# Side-chain replacements in a minibinder against a Comamonadaceae toxin

The target was a toxin from Comamonadaceae, possibly a single domain of it. The site comprised a short strand, its flanking loops and a nearby helix.

Target sequence: MAVAPGIKPRGLMPAADETDLTCAYNAHVKAPKLFNWSPEKNQLLLRERGISFERIVFEIASGNELAVLEHPNQDSYPGQKISMVQVDEYVYAVPFIETETELFLKTIIPSRKATRQYRR

Starting sequence of the 66-residue minibinder: MRLYDVINRLTVDGRTVLFPTAPGKPMTRATGRRKGARLLALFRRHDTKGYRIEFFLIERPPRRAQ

Predicted complex (target, then binder):
């Protein structure tokens, strides 16, 4: 079921529904965890910084997650990790919390230091 | 009333990610189909690279009688 670019889907969702997605991922196939985020934070980031969590997820899927680090302050942010994601000419720090089912993205922080250190 | 979450699946070079449309805001089936299709159209317009994107409507469980 590949969807080629430029092909108009005929007015309908793909053949999959809740049952198909759940069954494929839960029963016999290791499924990726669901990214998630606050929609209010996403709107704020887009308005104030011109970047959204959807763009981050696209870049991660495209192979532009350069590193994943433990949060340096585990006393204040236990279990929190930071993804370093390149978007165009800049690297962003994206703190997130991982649960059994989700990767919850908290914010998107531009970093001149990370850009100098990690940018490809 | 039956409500749905919209979940997108994006695959690029064998890497797959899942992410939501309008997280935390369940929607009717018609609204979910419309928003899912809009996101796909936006992705397809601006990228000629080999990727695939789909969306799925996931029904929320009905409210339980207490």
């Amino acid at each position: 079921m590949a969807v080629a670019p430029g092909i108009k889907p005929r007015g309908l969702m793909p053949a999959a529904d809740e049952t198909d997605l759940t069954c494929a991922y839960n029963a016999h196939v290791k499924a990726p965890k669901l990214f998630n985020w606050s929609p209010e934070k996403n709107q704020l980031l887009l308005r104030e910084r011109g970047i959204s969590f959807e763009r981050i997820v696209f870049e991660i899927a495209s192979g532009n997650e350069l590193a994943v680090l433990e949060h340096p302050n585990q006393d204040s942010y236990p279990g929190q990790k930071i993804s370093m994601v390149q978007v165009d000419e800049y690297v962003y720090a994206v703190p997130f919390i991982e649960t059994e089912t989700e990767l919850f993205l908290k914010t998107i922080i531009p970093s001149r230091k990370a850009t100098r250190q990690y940018r490809r | 009333m039956r409500l749905y979450d919209v979940i997108n699946r994006l695959t690029v070079d064998g890497r797959t990610v899942l992410f939501p449309t309008a997280p935390g805001k369940p929607m009717t089936r018609a609204t979910g189909r419309r928003k899912g299709a809009r996101l796909l159209a936006l992705f397809r317009r601006h990228d000629t690279k080999g990727y695939r994107i789909e969306f799925f409507l996931i029904e929320r469980p009905p409210r339980r009688a207490q």

Binding was never measured, and all structures and effects described here were computed predictions.

Initially, the binder's second strand paired with the target's strand through backbone hydrogen bonding between binder L18 and target F35, while binder L10, V12 and F43 met the target helix around F58, A61 and S62. Each design was compared with the baseline, the best sequence up to that point. Replacements always refer to the binder.

## R44W

R44, in the binder's helix, grazed target P9. The R44W variant was predicted to bind much less strongly. No reliable pose emerged, and so slight an original contact could not explain the loss.

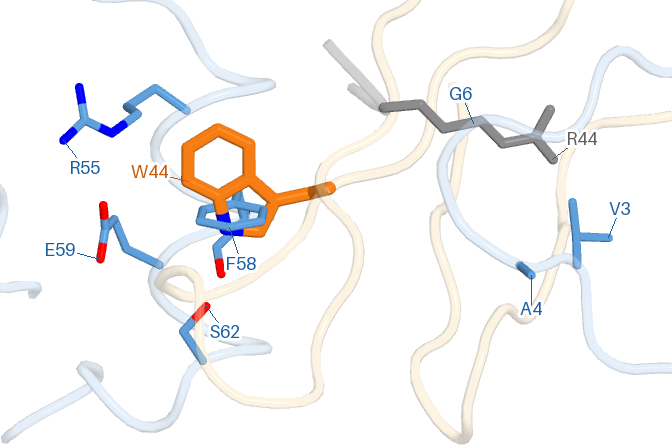
R44W laid onto the earlier pose near target R55, F58 and E59, with the old side chain gray, the new one orange and target residues blue. Only one of the repeated predictions is pictured each time, with dashes for its possible hydrogen bonds; the text goes by what most predictions agree on, which may be fewer bonds.

## R52D

The loop residue R52 had no stable target contact. R52D was notable for sharply impairing predicted binding. The complex could not be placed with confidence; charge reversal may have disturbed the binder itself.

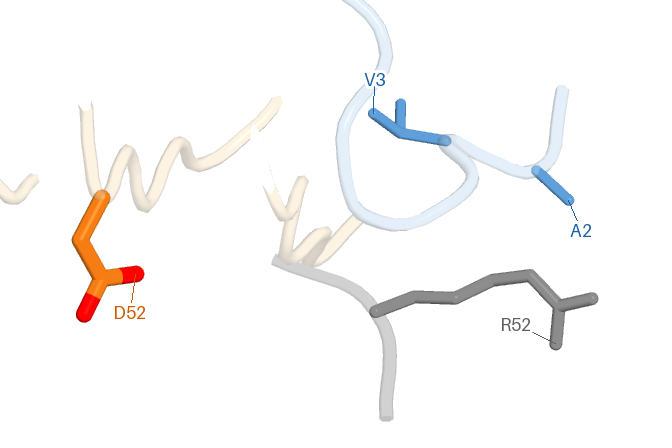
R52D laid onto the earlier pose near target A2 and V3.

## F55L

F55, in the third strand, brushed target M13. Placed in the baseline, F55L shifted predicted binding favorably and was carried forward. L55 made no lasting contact, but the binder moved, bringing its F43 against target E54 and its H46 against target R55 and F58. Binder R15 lost its hydrogen bond to target A61, and binder T16 and F19 lost some packing. The smaller side chain may have let the two helices settle together.

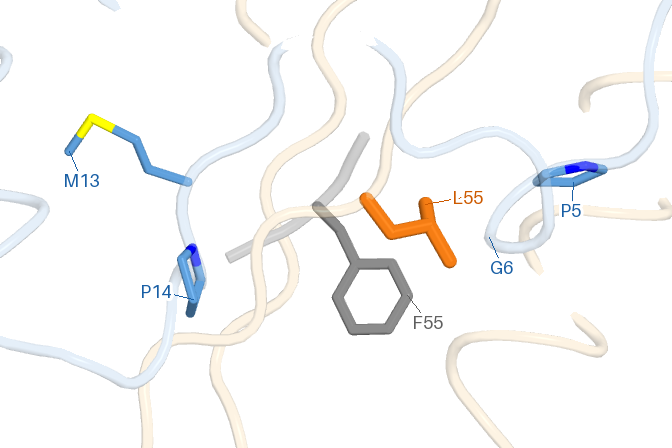
F55L near target P5, M13 and P14.

## T11K

T11, in the first strand, had no consistent partner on the target. T11K greatly weakened predicted binding. No dependable pose remained, and the contacts offered no explanation.

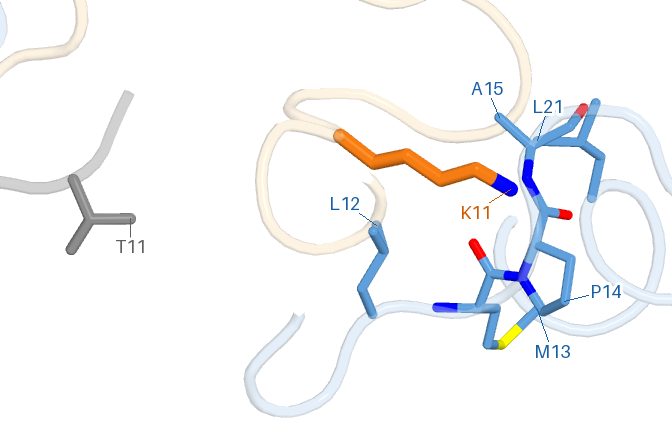
T11K laid onto the earlier pose near target M13, P14 and L21.

## G32A

G32 lay in the binder's helix without steady target contact. Bearing G32A, the binder was predicted to bind more strongly and became the baseline. A32 also stayed clear of the target. In the shifted pose, binder K25 packed on target P39 and formed a salt bridge with E40, binder F19 regained target E54, and binder H46 left target F58. Alanine favors helices more than glycine does, so it may have steadied the fold.

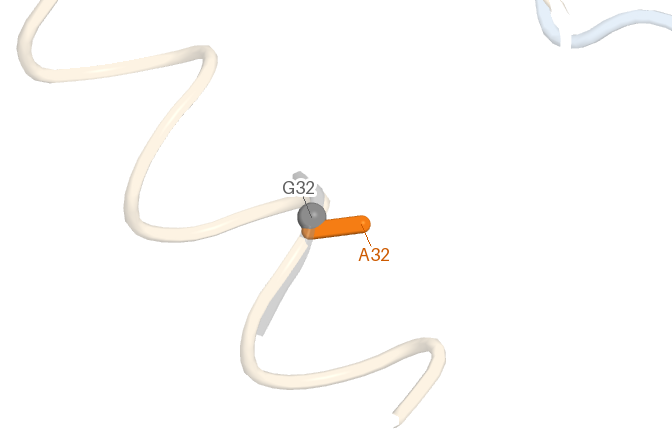
G32A, with the old binder laid onto the new pose and no target residue in range.

## R15L

R15, in the second strand, rested on target A61. When introduced, R15L impaired modelled binding. Leucine still touched A61, while binder F19 lost target E54 and binder H46 regained target F58. A long polar side chain perhaps suited this position beside the end of the target helix better.

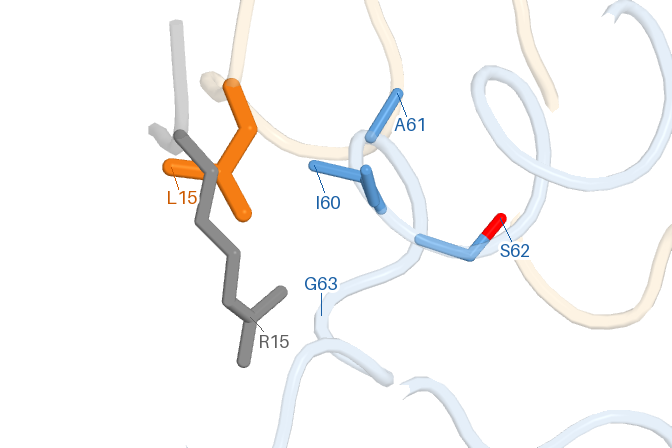
R15L near target A61, S62 and G63.

## D47E

The loop residue D47 lightly touched target F58. The D47E variant was expected to bind about as strongly as the baseline and was not retained. Glutamate grazed target I7 and F58, and binder Y51 slipped off F58. Keeping the charge at a marginal contact apparently changed little.

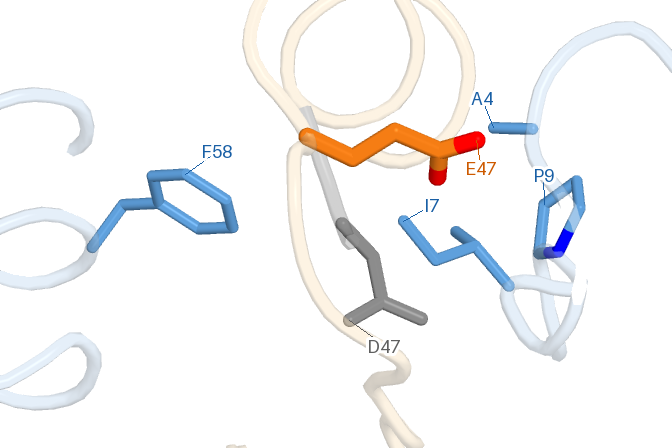
D47E near target I7, P9 and F58.

## T11K, T21L and R33E

T11, the loop residue T21 and the helical R33 all lacked steady target contacts. The combination was of interest because it left predicted binding essentially unmoved, although it was not kept. The new residues found no partners either. Binder H46 and D47 gained target F58, while the K25 salt bridge and some F19 and P20 packing disappeared. The earlier T11K penalty thus seemed to depend on the surrounding sequence.

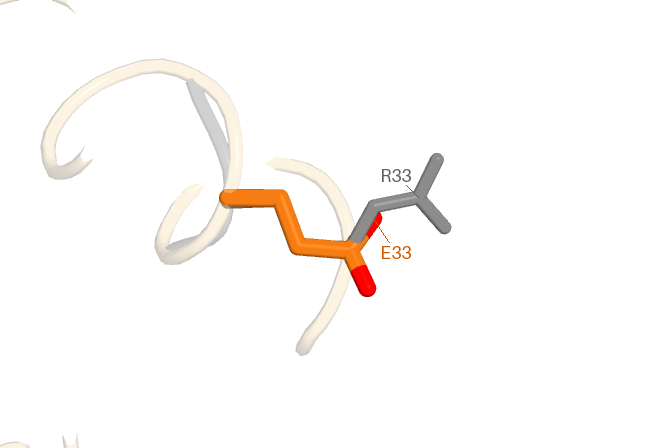
R33E, with the old binder laid onto the new pose and no target residue in range.

## P20V

P20, in the second strand, packed against target N36 and W37. Placed in the baseline, P20V shifted predicted binding unfavorably. Valine instead met target L34 and hydrogen-bonded through its backbone to F35, while binder K25 lost target P39 and E40. Proline lacks a backbone amide hydrogen, and supplying one may have let the strands pair in a less favorable register.

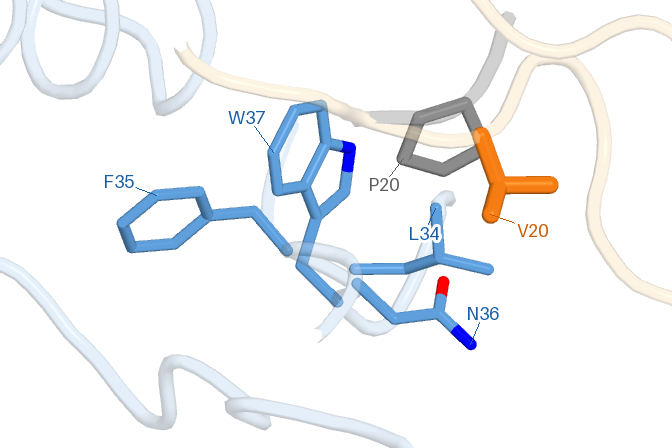
P20V beside target L34, F35, N36 and W37.

## V12L

V12, in the first strand, sat against target A61 and S62. V12L severely weakened computed binding. Leucine lay on target F58 instead, binder F56 reached target L21, and binder K25 lost its contacts. The longer side chain probably fitted poorly against the small A61 and S62, displacing the binder.

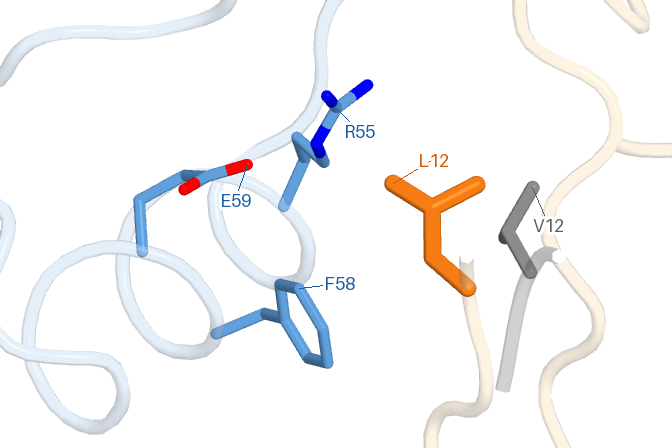
V12L near target R55, F58 and E59, with the old binder laid onto the new pose.

## K35E, G36A and E59P

K35 and G36 in the helix and E59 in the third strand made no regular target contact. Bearing all three replacements, the binder had roughly unchanged predicted affinity, and the baseline stood. The pose moved without gaining or losing contacts, suggesting tolerant positions or effects that cancelled.

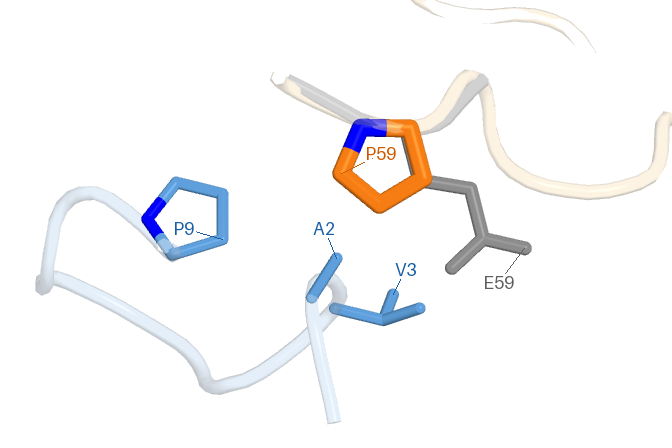
E59P near target A2, V3 and P9, with the old binder laid onto the new pose.

## R44V

In this baseline, R44 had no persistent target contact. When introduced, R44V impaired predicted binding. Valine skimmed target I7, and the binder lost both its K25 salt bridge and its F19 packing on target E54. Since tryptophan had also fared poorly, this helical position may have favored a flexible, charged side chain over hydrophobic ones.

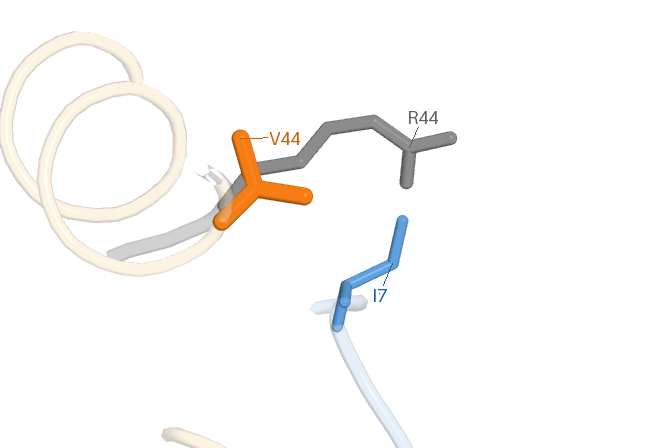
R44V near target I7, with the old binder laid onto the new pose.

## T11K, F56E and L57I

Neither T11 nor the third-strand residues F56 and L57 held a steady target contact at this stage. The triple variant was predicted to bind more strongly, and it became the baseline. The new side chains remained off the interface, but binder V12 and H46 gained target F58, and binder R15 packed on target S62. Binder L10 left target A61, and binder K25 lost target P39 and E40. The benefit appeared to come from reseating the binder on the target helix, and no single replacement could be credited.

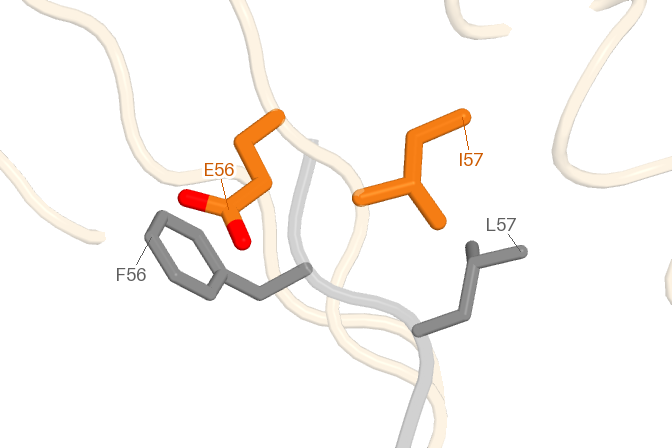
F56E and L57I, with the old binder laid onto the new pose and no target residue in range.

## F43Q

F43, in the binder's helix, packed on target E54 and F58. F43Q was instructive because it markedly impaired modelled binding. Glutamine only brushed target P9, and the displaced binder lost V12 packing on target F58 and R15 contacts with target S62, despite some new packing elsewhere. A polar side chain presumably could not replace the aromatic contact with F58.

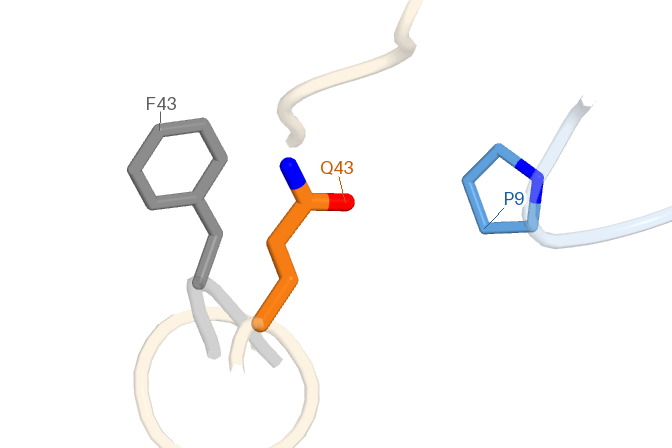
F43Q near target P9, with the old binder laid onto the new pose.

## F19V, L39Y and F43I

F19, in the second strand, lay against target W37 and V57; the helical L39 and F43 both met target E54, and F43 also met F58. Together, these replacements shifted predicted binding very unfavorably. All three new residues made only glancing contacts, binder L10 left target F58, and binder R15 lost its hydrogen bonds to the target backbone. Removing both aromatic rings plausibly hollowed out the interface, although the individual effects were not separated.

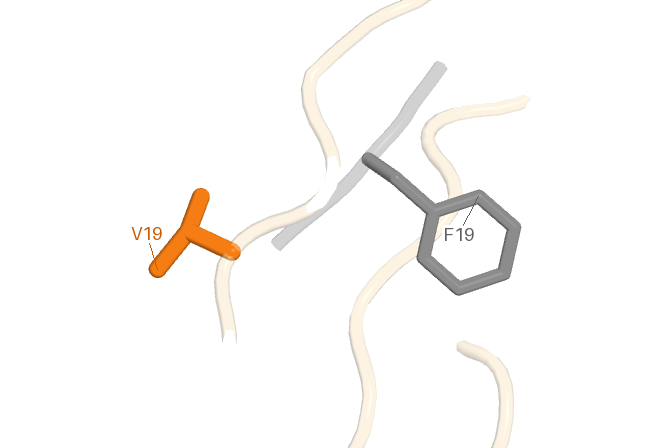
F19V, with the old binder laid onto the new pose and no target residue in range.

## F43W

The baseline again supplied F43, resting on target E54 and F58. F43W weakened predicted binding, though less than glutamine had. Tryptophan kept the F58 contact and hydrogen-bonded to the E54 backbone, and binder L10 regained target A61, but binder H46 lost target F58. The position seemed to need an aromatic ring, with phenylalanine's size leaving room for its neighbor.

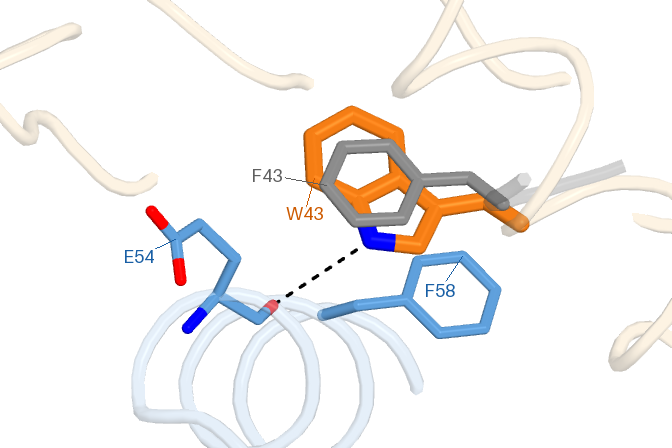
F43W beside target E54 and F58.

## H46Q

The helical H46 hydrogen-bonded to target R55 and packed on R55 and F58. Bearing H46Q, the binder was expected to bind less strongly. Glutamine preserved these contacts, and only binder P20's packing on target W37 was lost. The contacts did not clearly explain the result, though histidine's flat ring may have fitted better.

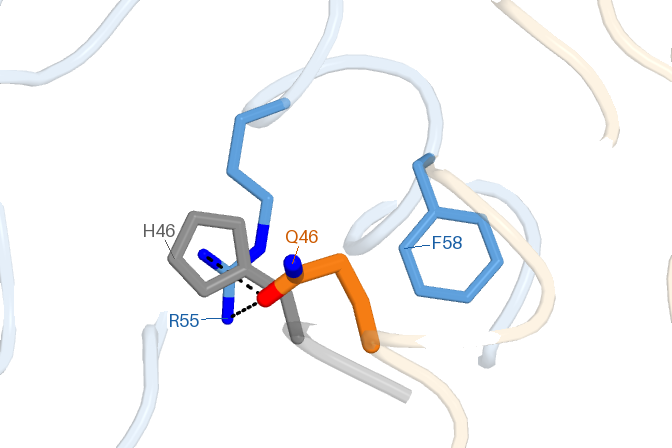
H46Q beside target R55 and F58.

## The resulting binder

The best design combined F55L, G32A, T11K, F56E and L57I. It had a confidently modelled interface and was predicted to bind far better than the starting sequence, although none of these five residues steadily touched the target.

Final sequence: MRLYDVINRLKVDGRTVLFPTAPGKPMTRATARRKGARLLALFRRHDTKGYRIELEIIERPPRRAQ

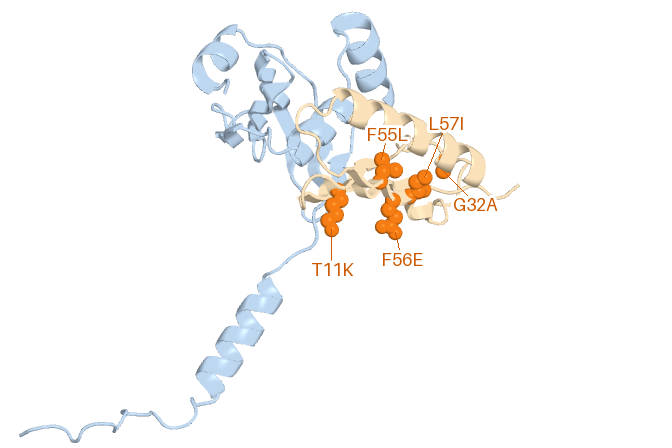
The final complex, with the target pale blue, the binder pale orange and side chains differing from the start as orange spheres.

## What the target favored

The predictions favored a binder gripping both the target's strand and its helix. Along the strand, binder L18 paired with target F35, aromatic F19 packed on target W37 and V57, and proline at 20 appeared to hold the register. At the helix, target F58 gathered binder L10, V12, F43, H46 and I53. The preferred side chains were compact valine at 12, phenylalanine at 43, histidine at 46, and arginine at 15, which hydrogen-bonded to the backbone of target A61 and S62.

The predictions disfavored extra bulk at 12 or 43, a polar residue at 43, leucine at 15, hydrophobic residues at 44 and charge reversal at 52. They favored preserving the interface side chains and adjusting the supporting positions, where each replacement needed judging within its own sequence background.